Mutations in a nanobody against a U2A'/phosphoprotein 32 family A C-terminal domain-containing protein

Target sequence: MARITEELIRRRSEHNNLEITTLEEISLHQQDIEKIEHLDKWCRNLKILYLQSNLIPKIENVGRLKYLEYLNLALNNITKVENLSGCESLQKLDFTVNFIGDLLSVESLKVNEHLKEM

Starting nanobody, numbered sequentially like the target: QVQLQESGGGLVQAGGSLRLSCAASGRTDSIYIMGWFRQAPGKEREFVAAIIWVIGDTKYVDSVKGRFTISRDNSKNTVYLEMNSLKPEDTAVYYCGAVSAPTVTLGGTKGFGYWGQGTQVTVSS

Modelled complex:
């Protein structure tokens, strides 16, 4: 089981010597990640975020990702759709095969005006 | 339209092994995720394992990790569940399911638009 660290981000990206704040895309799929954290502070310019096939139970700490267009959370342990209002550019959201128990929580996506695919 | 057909169930002693197969037919080019679920008598259908068709990423329920392996053969449009070290609590009807597009999955079974008829697995002590 793993946490998101600057070391992991650098290992999984092509930004070896560049500032990670300029990173626009990262794939963190199948890294045994337990929690979404740090990316909205460290990688504010992300447009594409792959987090599928991890152990994530909660959507959180993404509210400052203003440019995020695609978020893939398929095959995680998420139980509620929440905390996405700050992702103002979000166009595609994938949480296929999760454990959403609060059906009304999907209504929180009404504020994501650019959402075209889920 | 996608049609799913399970096979490979049966009666086995505790500690034994079985391999389930699920063959997909119809519009199989639209399949995104395939998975296995199971339903014991008097219980709700529960998630067992899934695989993202194109990239091969897998997920398992904790109770089967290390004992069950999901795999696929794209050339045959078939997903497999290799079940080892079987226990009596694994007894259930096992269902194959398919997701043809990214969607919200509510309660583990929602979003799977296609299901097989199921195959019985019985593990005796």
């Amino acid at each position: 089981m793993a946490r998101i660290t600057e070391e992991l981000i650098r290992r999984r990206s092509e930004h070896n010597n560049l500032e990670i704040t300029t990173l626009e895309e990262i794939s963190l799929h199948q890294q045994d990640i337990e929690k979404i954290e740090h990316l909205d502070k460290w990688c504010r310019n992300l447009k594409i975020l792959y987090l599928q096939s991890n152990l994530i139970p909660k959507i959180e700490n993404v509210g400052r990702l203003k440019y995020l267009e695609y978020l893939n959370l398929a095959l995680n342990n998420i139980t509620k759709v929440e905390n996405l209002s700050g992702c103002e550019s979000l166009q595609k959201l994938d949480f296929t095969v999760n454990f959403i128990g609060d059906l009304l929580s999907v209504e929180s996506l009404k504020v994501n005006e650019h959402l075209k695919e889920m | 339209q996608v049609q799913l057909q399970e096979s490979g169930g049966g009666l086995v002693q505790a500690g034994g092994s079985l391999r389930l197969s699920c063959a997909a037919s119809g519009r199989t080019d639209s399949i995104y995720i395939m998975g296995w679920f199971r339903q014991a008598p008097g219980k709700e259908r529960e998630f067992v394992a899934a695989i993202i068709w194109v990239i091969g990423d897998t997920k398992y329920v904790d109770s089967v990790k290390g004992r069950f392996t999901i795999s696929r053969d794209n050339s045959k449009n078939t997903v497999y569940l290799e079940m080892n070290s079987l226990k009596p609590e694994d007894t259930a009807v096992y269902y194959c399911g398919a997701v043809s597009a990214p969607t919200v999955t509510l309660g583990g079974t929602k979003g799977f638009g296609y299901w097989g008829q199921g195959t019985q697995v019985t593990v005796s002590s």

All structures and outcomes here are computed rather than measured, and real binding may differ.

1. The Y32N/I33T change is predicted to hurt. In the parent's CDR1, Y32 hydrogen-bonds to target D94 and lies against D94 and T96, while I33 meets target L75, T96 and V97. The variant cannot be placed reliably on the target. Both replacements are smaller and offer less nonpolar surface, so either could be responsible. The parent is kept.

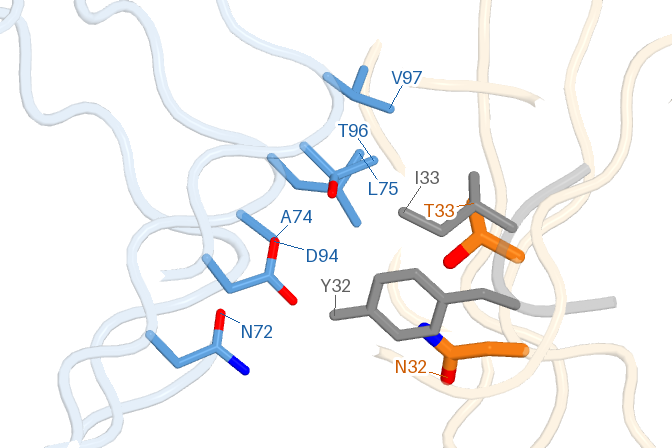
Y32N/I33T near target L75, D94, T96 and V97, with old side chains gray, new ones orange and target residues blue. In every panel, a dashed line is a polar contact in that particular model; the text counts only contacts that most of the models share.

2. Y32F/L106I weakens predicted affinity, and the parent stays. Phenylalanine keeps the ring of binder Y32 but lacks the hydroxyl that can bond to target D94. In CDR3, isoleucine moves the branch point of a side chain that rests against target I100 and L103. No dependable binding mode emerges to show which mutation matters.

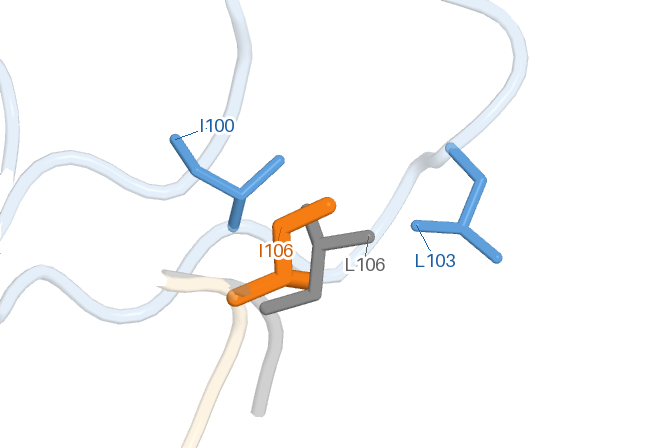
L106I near target I100 and L103.

3. Against the target, the L106A variant is expected to perform better than the parent. Alanine reaches the same target residues as leucine, I100 and L103, with just a methyl group. The contacts do not explain the gain, though a smaller side chain may let CDR3 settle more easily here. L106A is carried forward.

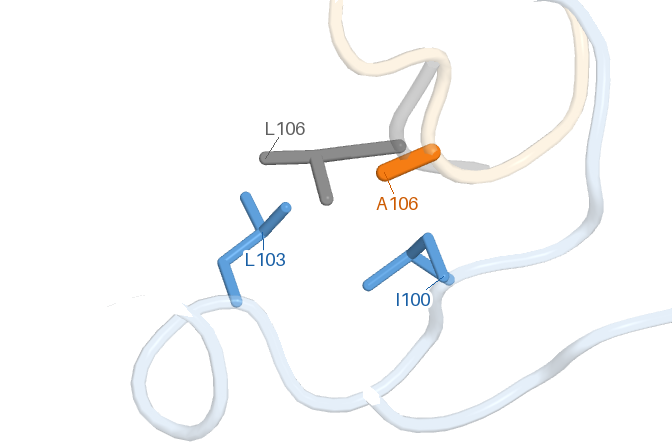
L106A near target I100 and L103.

4. The P102G/A106L change seems to hurt modelled binding. Binder P102 lies against target D94, whereas glycine only grazes target E117, and the restored leucine now meets target F95, V106 and M118. Binder V104 gains a backbone hydrogen bond with target M118, but binder T103 loses its hydrogen bonds to target T96, and binder T105 its packing with target V97. A more flexible, bulkier CDR3 may be settling in a different position. Neither mutation is retained.

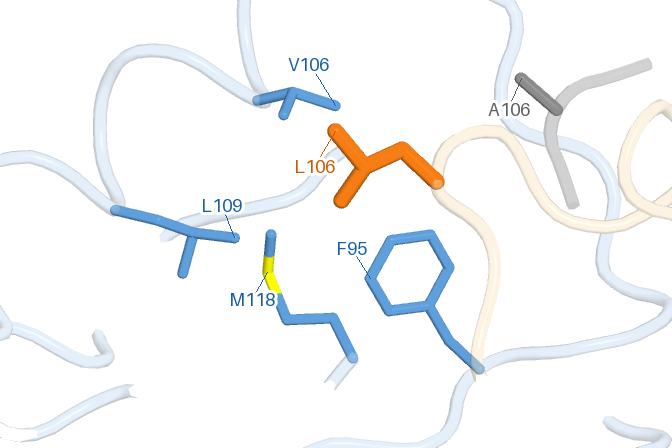
A106L near target F95, V106, L109 and M118, with the old binder laid onto the new pose.

5. D57N/V104I/T105Q sharply weakens predicted affinity and is discarded. In the parent, D57 of CDR2 hydrogen-bonds to target H29 and S53. In CDR3, V104 sits against target F95 and I100, and T105 bonds to the backbone of target V97. The variant removes a charge and enlarges both CDR3 side chains, and its placement is too uncertain to apportion the loss.

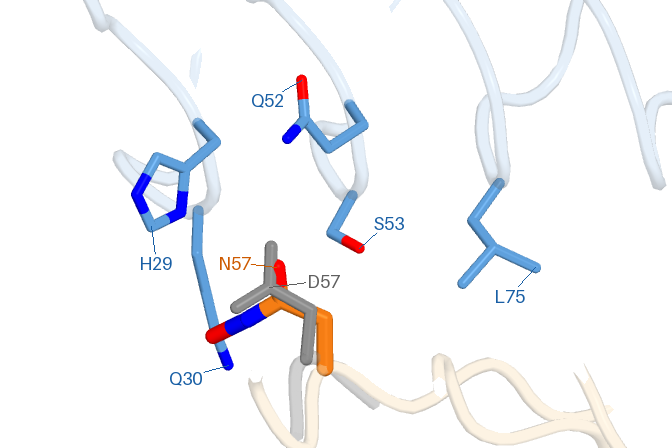
D57N near target H29, Q30, Q52, S53 and L75.

6. The A50G/T58S variant is predicted to perform on par with the parent. Each mutation removes a methyl group from CDR2. Binder residue 50 only skims target L75 before and after, while S58 turns a marginal contact with target Q30 into a hydrogen bond involving the backbone. Target T96, however, loses its packing with binder V99 and its main-chain bond with binder T103. These shifts may cancel out, and the parent is kept.

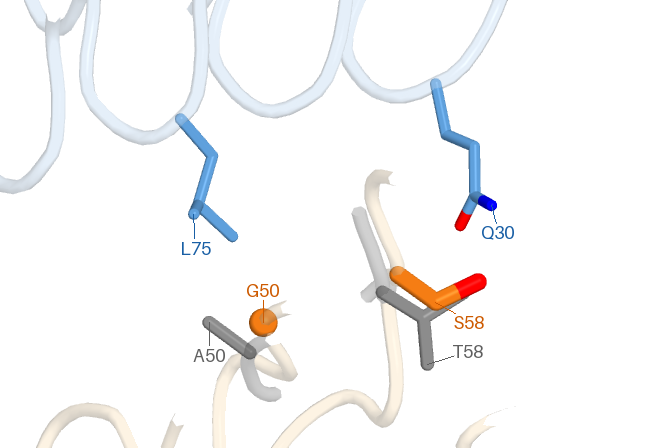
A50G/T58S near target Q30 and L75.

7. The V99I/K110G change seems to help in the model. In CDR3, I99 keeps the valine's contact with target T96. Binder K110 only brushes target L103, but G110 forms a main-chain hydrogen bond with target V97, perhaps because glycine lets the loop approach closely. Binder F37 gains contact with target F99, and binder K59 with target V97, although binder V104 leaves target F95 and binder T105 leaves V97. Both mutations are carried forward, with their separate contributions unknown.

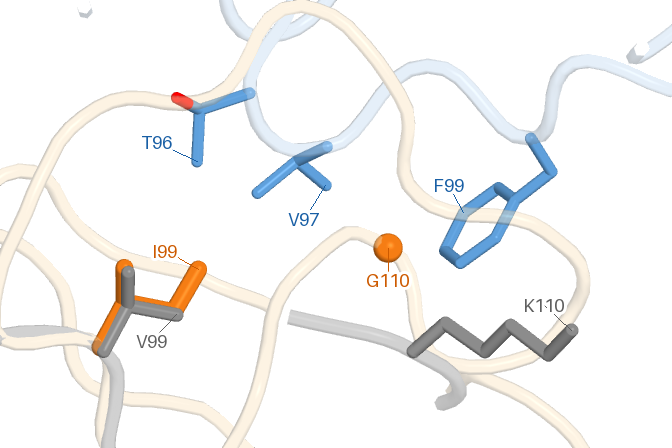
V99I/K110G near target T96, V97 and F99, with the old binder laid onto the new pose.

8. Y32F/G108Y greatly weakens predicted affinity. Binder residue 32 again loses the hydroxyl suited to target D94, and a large ring replaces a CDR3 glycine that lightly touches target F99. The model finds no convincing arrangement of the complex, so the lost bond, crowding or both could be at fault. The parent stays.

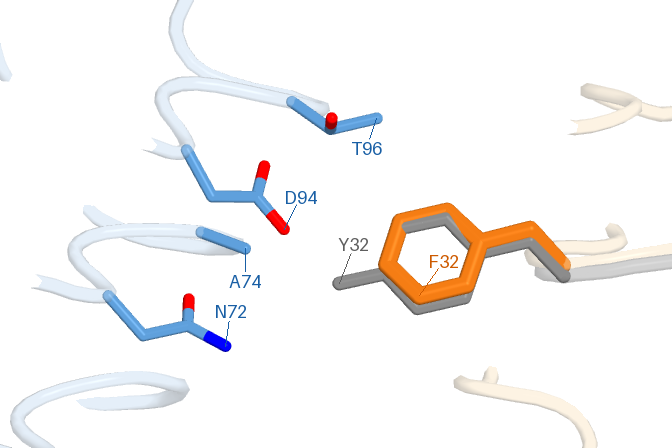
Y32F near target N72, A74, D94 and T96, with the variant laid onto the earlier design's pose.

9. The G107L/T109V variant is expected to perform far worse than the parent. Binder G107 skirts target N98, F99, I100 and L103, whereas leucine lies against target V106. The faint contact of binder residue 109 moves from target F99 to L103. In the framework, F37 and F47 both lose target F99, and F47 also loses target V97. Added bulk in CDR3 may hold this aromatic face away from the target, and the variant is dropped.

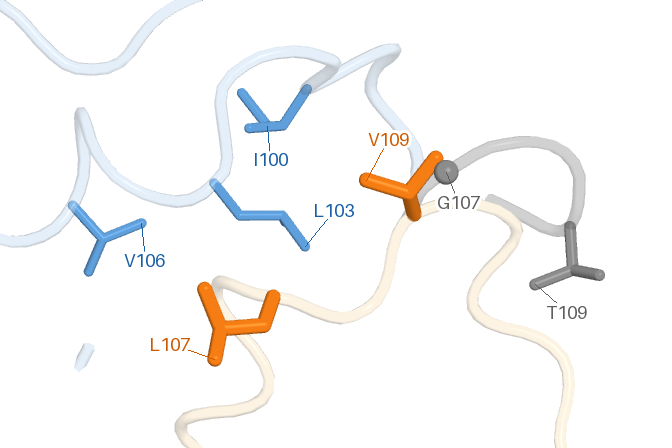
G107L/T109V near target I100, L103 and V106, with the old binder laid onto the new pose.

10. The Y32F/K59R change is predicted to hurt badly and is not kept. K59 in CDR2 lays its chain against target L75 and V97 and hydrogen-bonds to target N77 and the backbone of N76. Arginine keeps the charge but has a broader tip that may not fit. The variant has no reliable placement, and since it also lacks the hydroxyl of binder Y32, arginine cannot be judged separately.

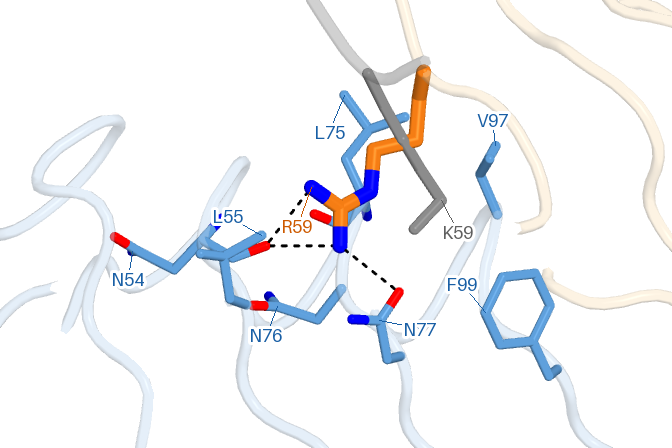
K59R near target L75, N76, N77, V97 and F99.

11. F112M strongly weakens predicted affinity. The phenylalanine in CDR3 rests against target V97, which methionine hardly reaches. Binder F37 also loses target F99, and binder K59 loses target V97 and its bond to the N76 backbone. New contacts from binder V104 to target F95 and V106, and from binder A106 to target L103, do not compensate. The rigid ring probably supports the surrounding interface in a way that a flexible chain cannot. F112 is retained.

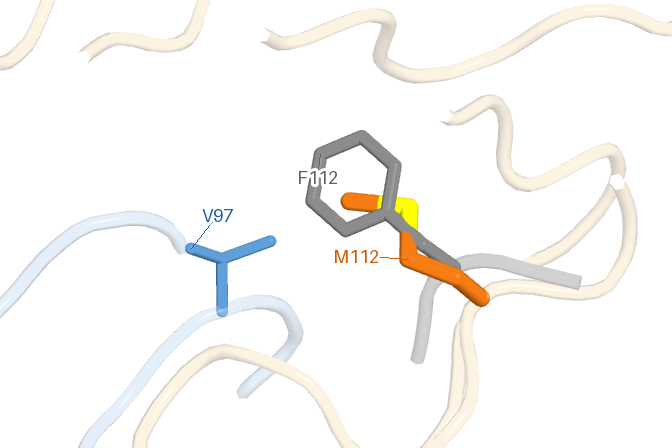
F112M near target V97.

12. The Y32K/V104I/A106N variant is predicted to perform far worse than the parent, which stays. Lysine could in principle pair with target D94, but it lacks the ring that binder Y32 lays against target T96. Binder V104, now against target L93 and L109, grows larger, and binder A106, at the edge of target N98, becomes larger and polar. With no trustworthy model of the complex, the cause is unresolved.

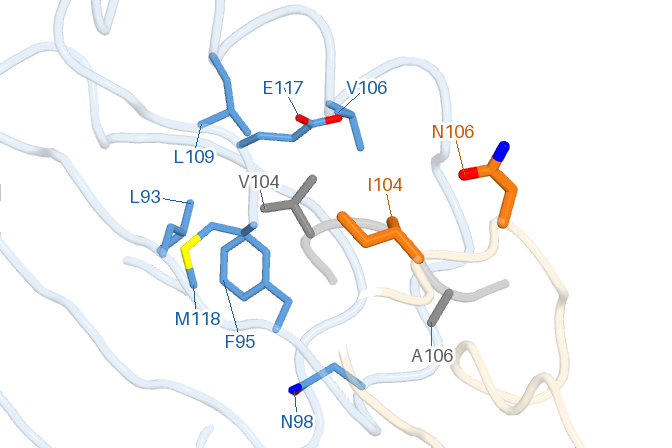
V104I/A106N near target L93, F95, N98, V106 and L109, with the variant laid onto the earlier design's pose.

13. The Y32S change seems to hurt modelled binding severely and is rejected. The parent's tyrosine bonds to target D94 and covers D94 and T96, while the serine variant cannot be positioned with confidence. This single mutation shows that a hydroxyl alone is not enough in the model. Tyrosine probably supplies both the reach to the carboxylate and a flat surface for packing.

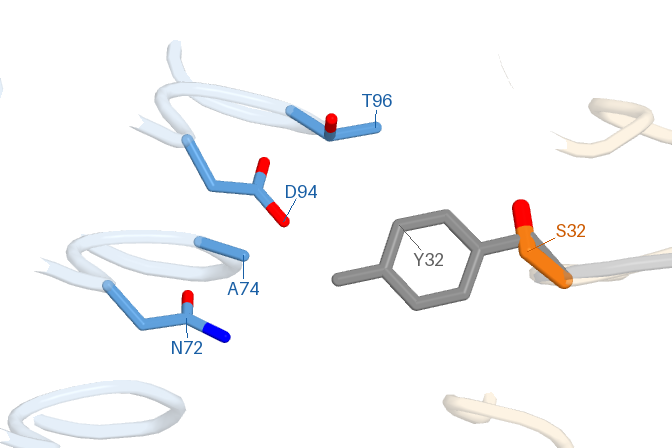
Y32S near target N72, A74, D94 and T96, with the variant laid onto the earlier design's pose.

14. I52M/D57L improves predicted affinity. In CDR2, M52 keeps the isoleucine's contact with target L75 and adds Q52. L57 gives up the aspartate's hydrogen bonds to target H29 and S53 but lies against H29, Q30, Q52 and S53. Binder A50 now meets target V97, and the backbones of binder T58 and A106 hydrogen-bond to target S53 and I100, respectively. Although this patch is polar, a close fit without a charge to desolvate may suit it better. The two mutations are carried forward together.

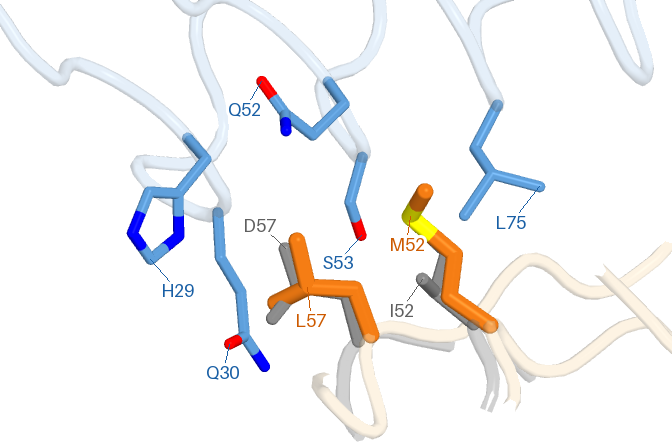
I52M/D57L near target H29, Q30, Q52, S53 and L75.

15. The T105V/G108Y variant is expected to perform far worse than the parent. Binder residue 105 moves from target V106 to E117 and M118. Binder Y108 presses against target F95 and L103, where glycine only brushes target F99 and I100. The whole nanobody shifts: its Y32 gains contact with target D94 and its K59 with target F99, but its F37 and F47 lose F99 and its P102 loses D94. The tyrosine may be too large for the original position, though it is never tested alone. The parent is kept.

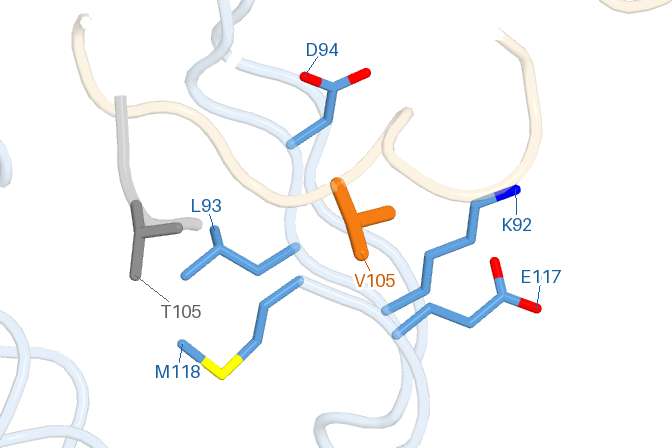
T105V near target K92, L93, D94, E117 and M118, with the old binder laid onto the new pose.

16. The I33V/I55D/S100L change is predicted to help. The mutated residues make little contact: V33 in CDR1 touches target T96 and V97 more lightly than isoleucine, D55 in CDR2 just reaches target Q52, and residue 100 in CDR3 has no lasting contact in either form. Elsewhere, binder Y32 regains its packing with target D94 and T96, and binder T103 its main-chain bond with T96, while binder T105 leaves target V106. The benefit may therefore be indirect, and no single mutation can be credited. All three are kept.

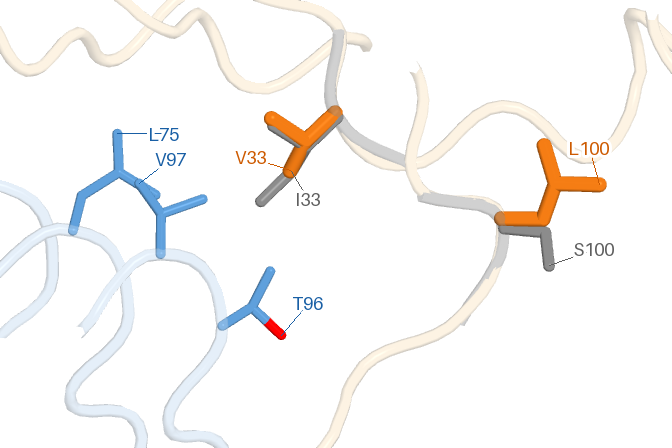
I33V/S100L near target L75, T96 and V97.

The best design is variant 16, which carries I33V/I52M/I55D/D57L/V99I/S100L/L106A/K110G. It is predicted to bind far better than the starting nanobody, and its interface is modelled with confidence.

Final sequence: QVQLQESGGGLVQAGGSLRLSCAASGRTDSIYVMGWFRQAPGKEREFVAAIMWVDGLTKYVDSVKGRFTISRDNSKNTVYLEMNSLKPEDTAVYYCGAILAPTVTAGGTGGFGYWGQGTQVTVSS

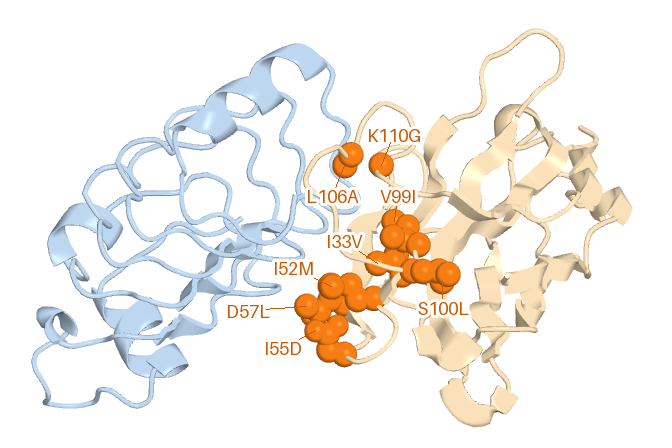
The final complex, with the target pale blue, the binder pale orange and side chains that differ from the start as orange spheres.

The predictions favor a binder that covers the target from L93 to I100 with a mixture of nonpolar packing and hydrogen bonds. Target D94 and T96 are best served by tyrosine at binder position 32, with P102 and I99 of the binder alongside. Target V97 and F99 call for aromatic side chains, supplied by binder F37, F47 and F112. In CDR3, the main chain at T103, A106 and G110 bonds to the target backbone at F95, T96, I100 and V97, while binder V104 fills the nonpolar patch of target L93, F95 and L109. Small residues are favored at binder positions 106 to 108 and 110, although only alanine at 106 is supported by a single mutation. In CDR2, the model favors the M52 and L57 pair against target H29, Q30, Q52, S53 and L75, and retains K59, which bonds to the target backbone at N76 and V97.

The predictions argue against replacing binder Y32 or exchanging the F112 ring for methionine. They also suggest avoiding bulk at binder G107 and G108, and new CDR3 contacts that come at the cost of the framework's hold on target F99.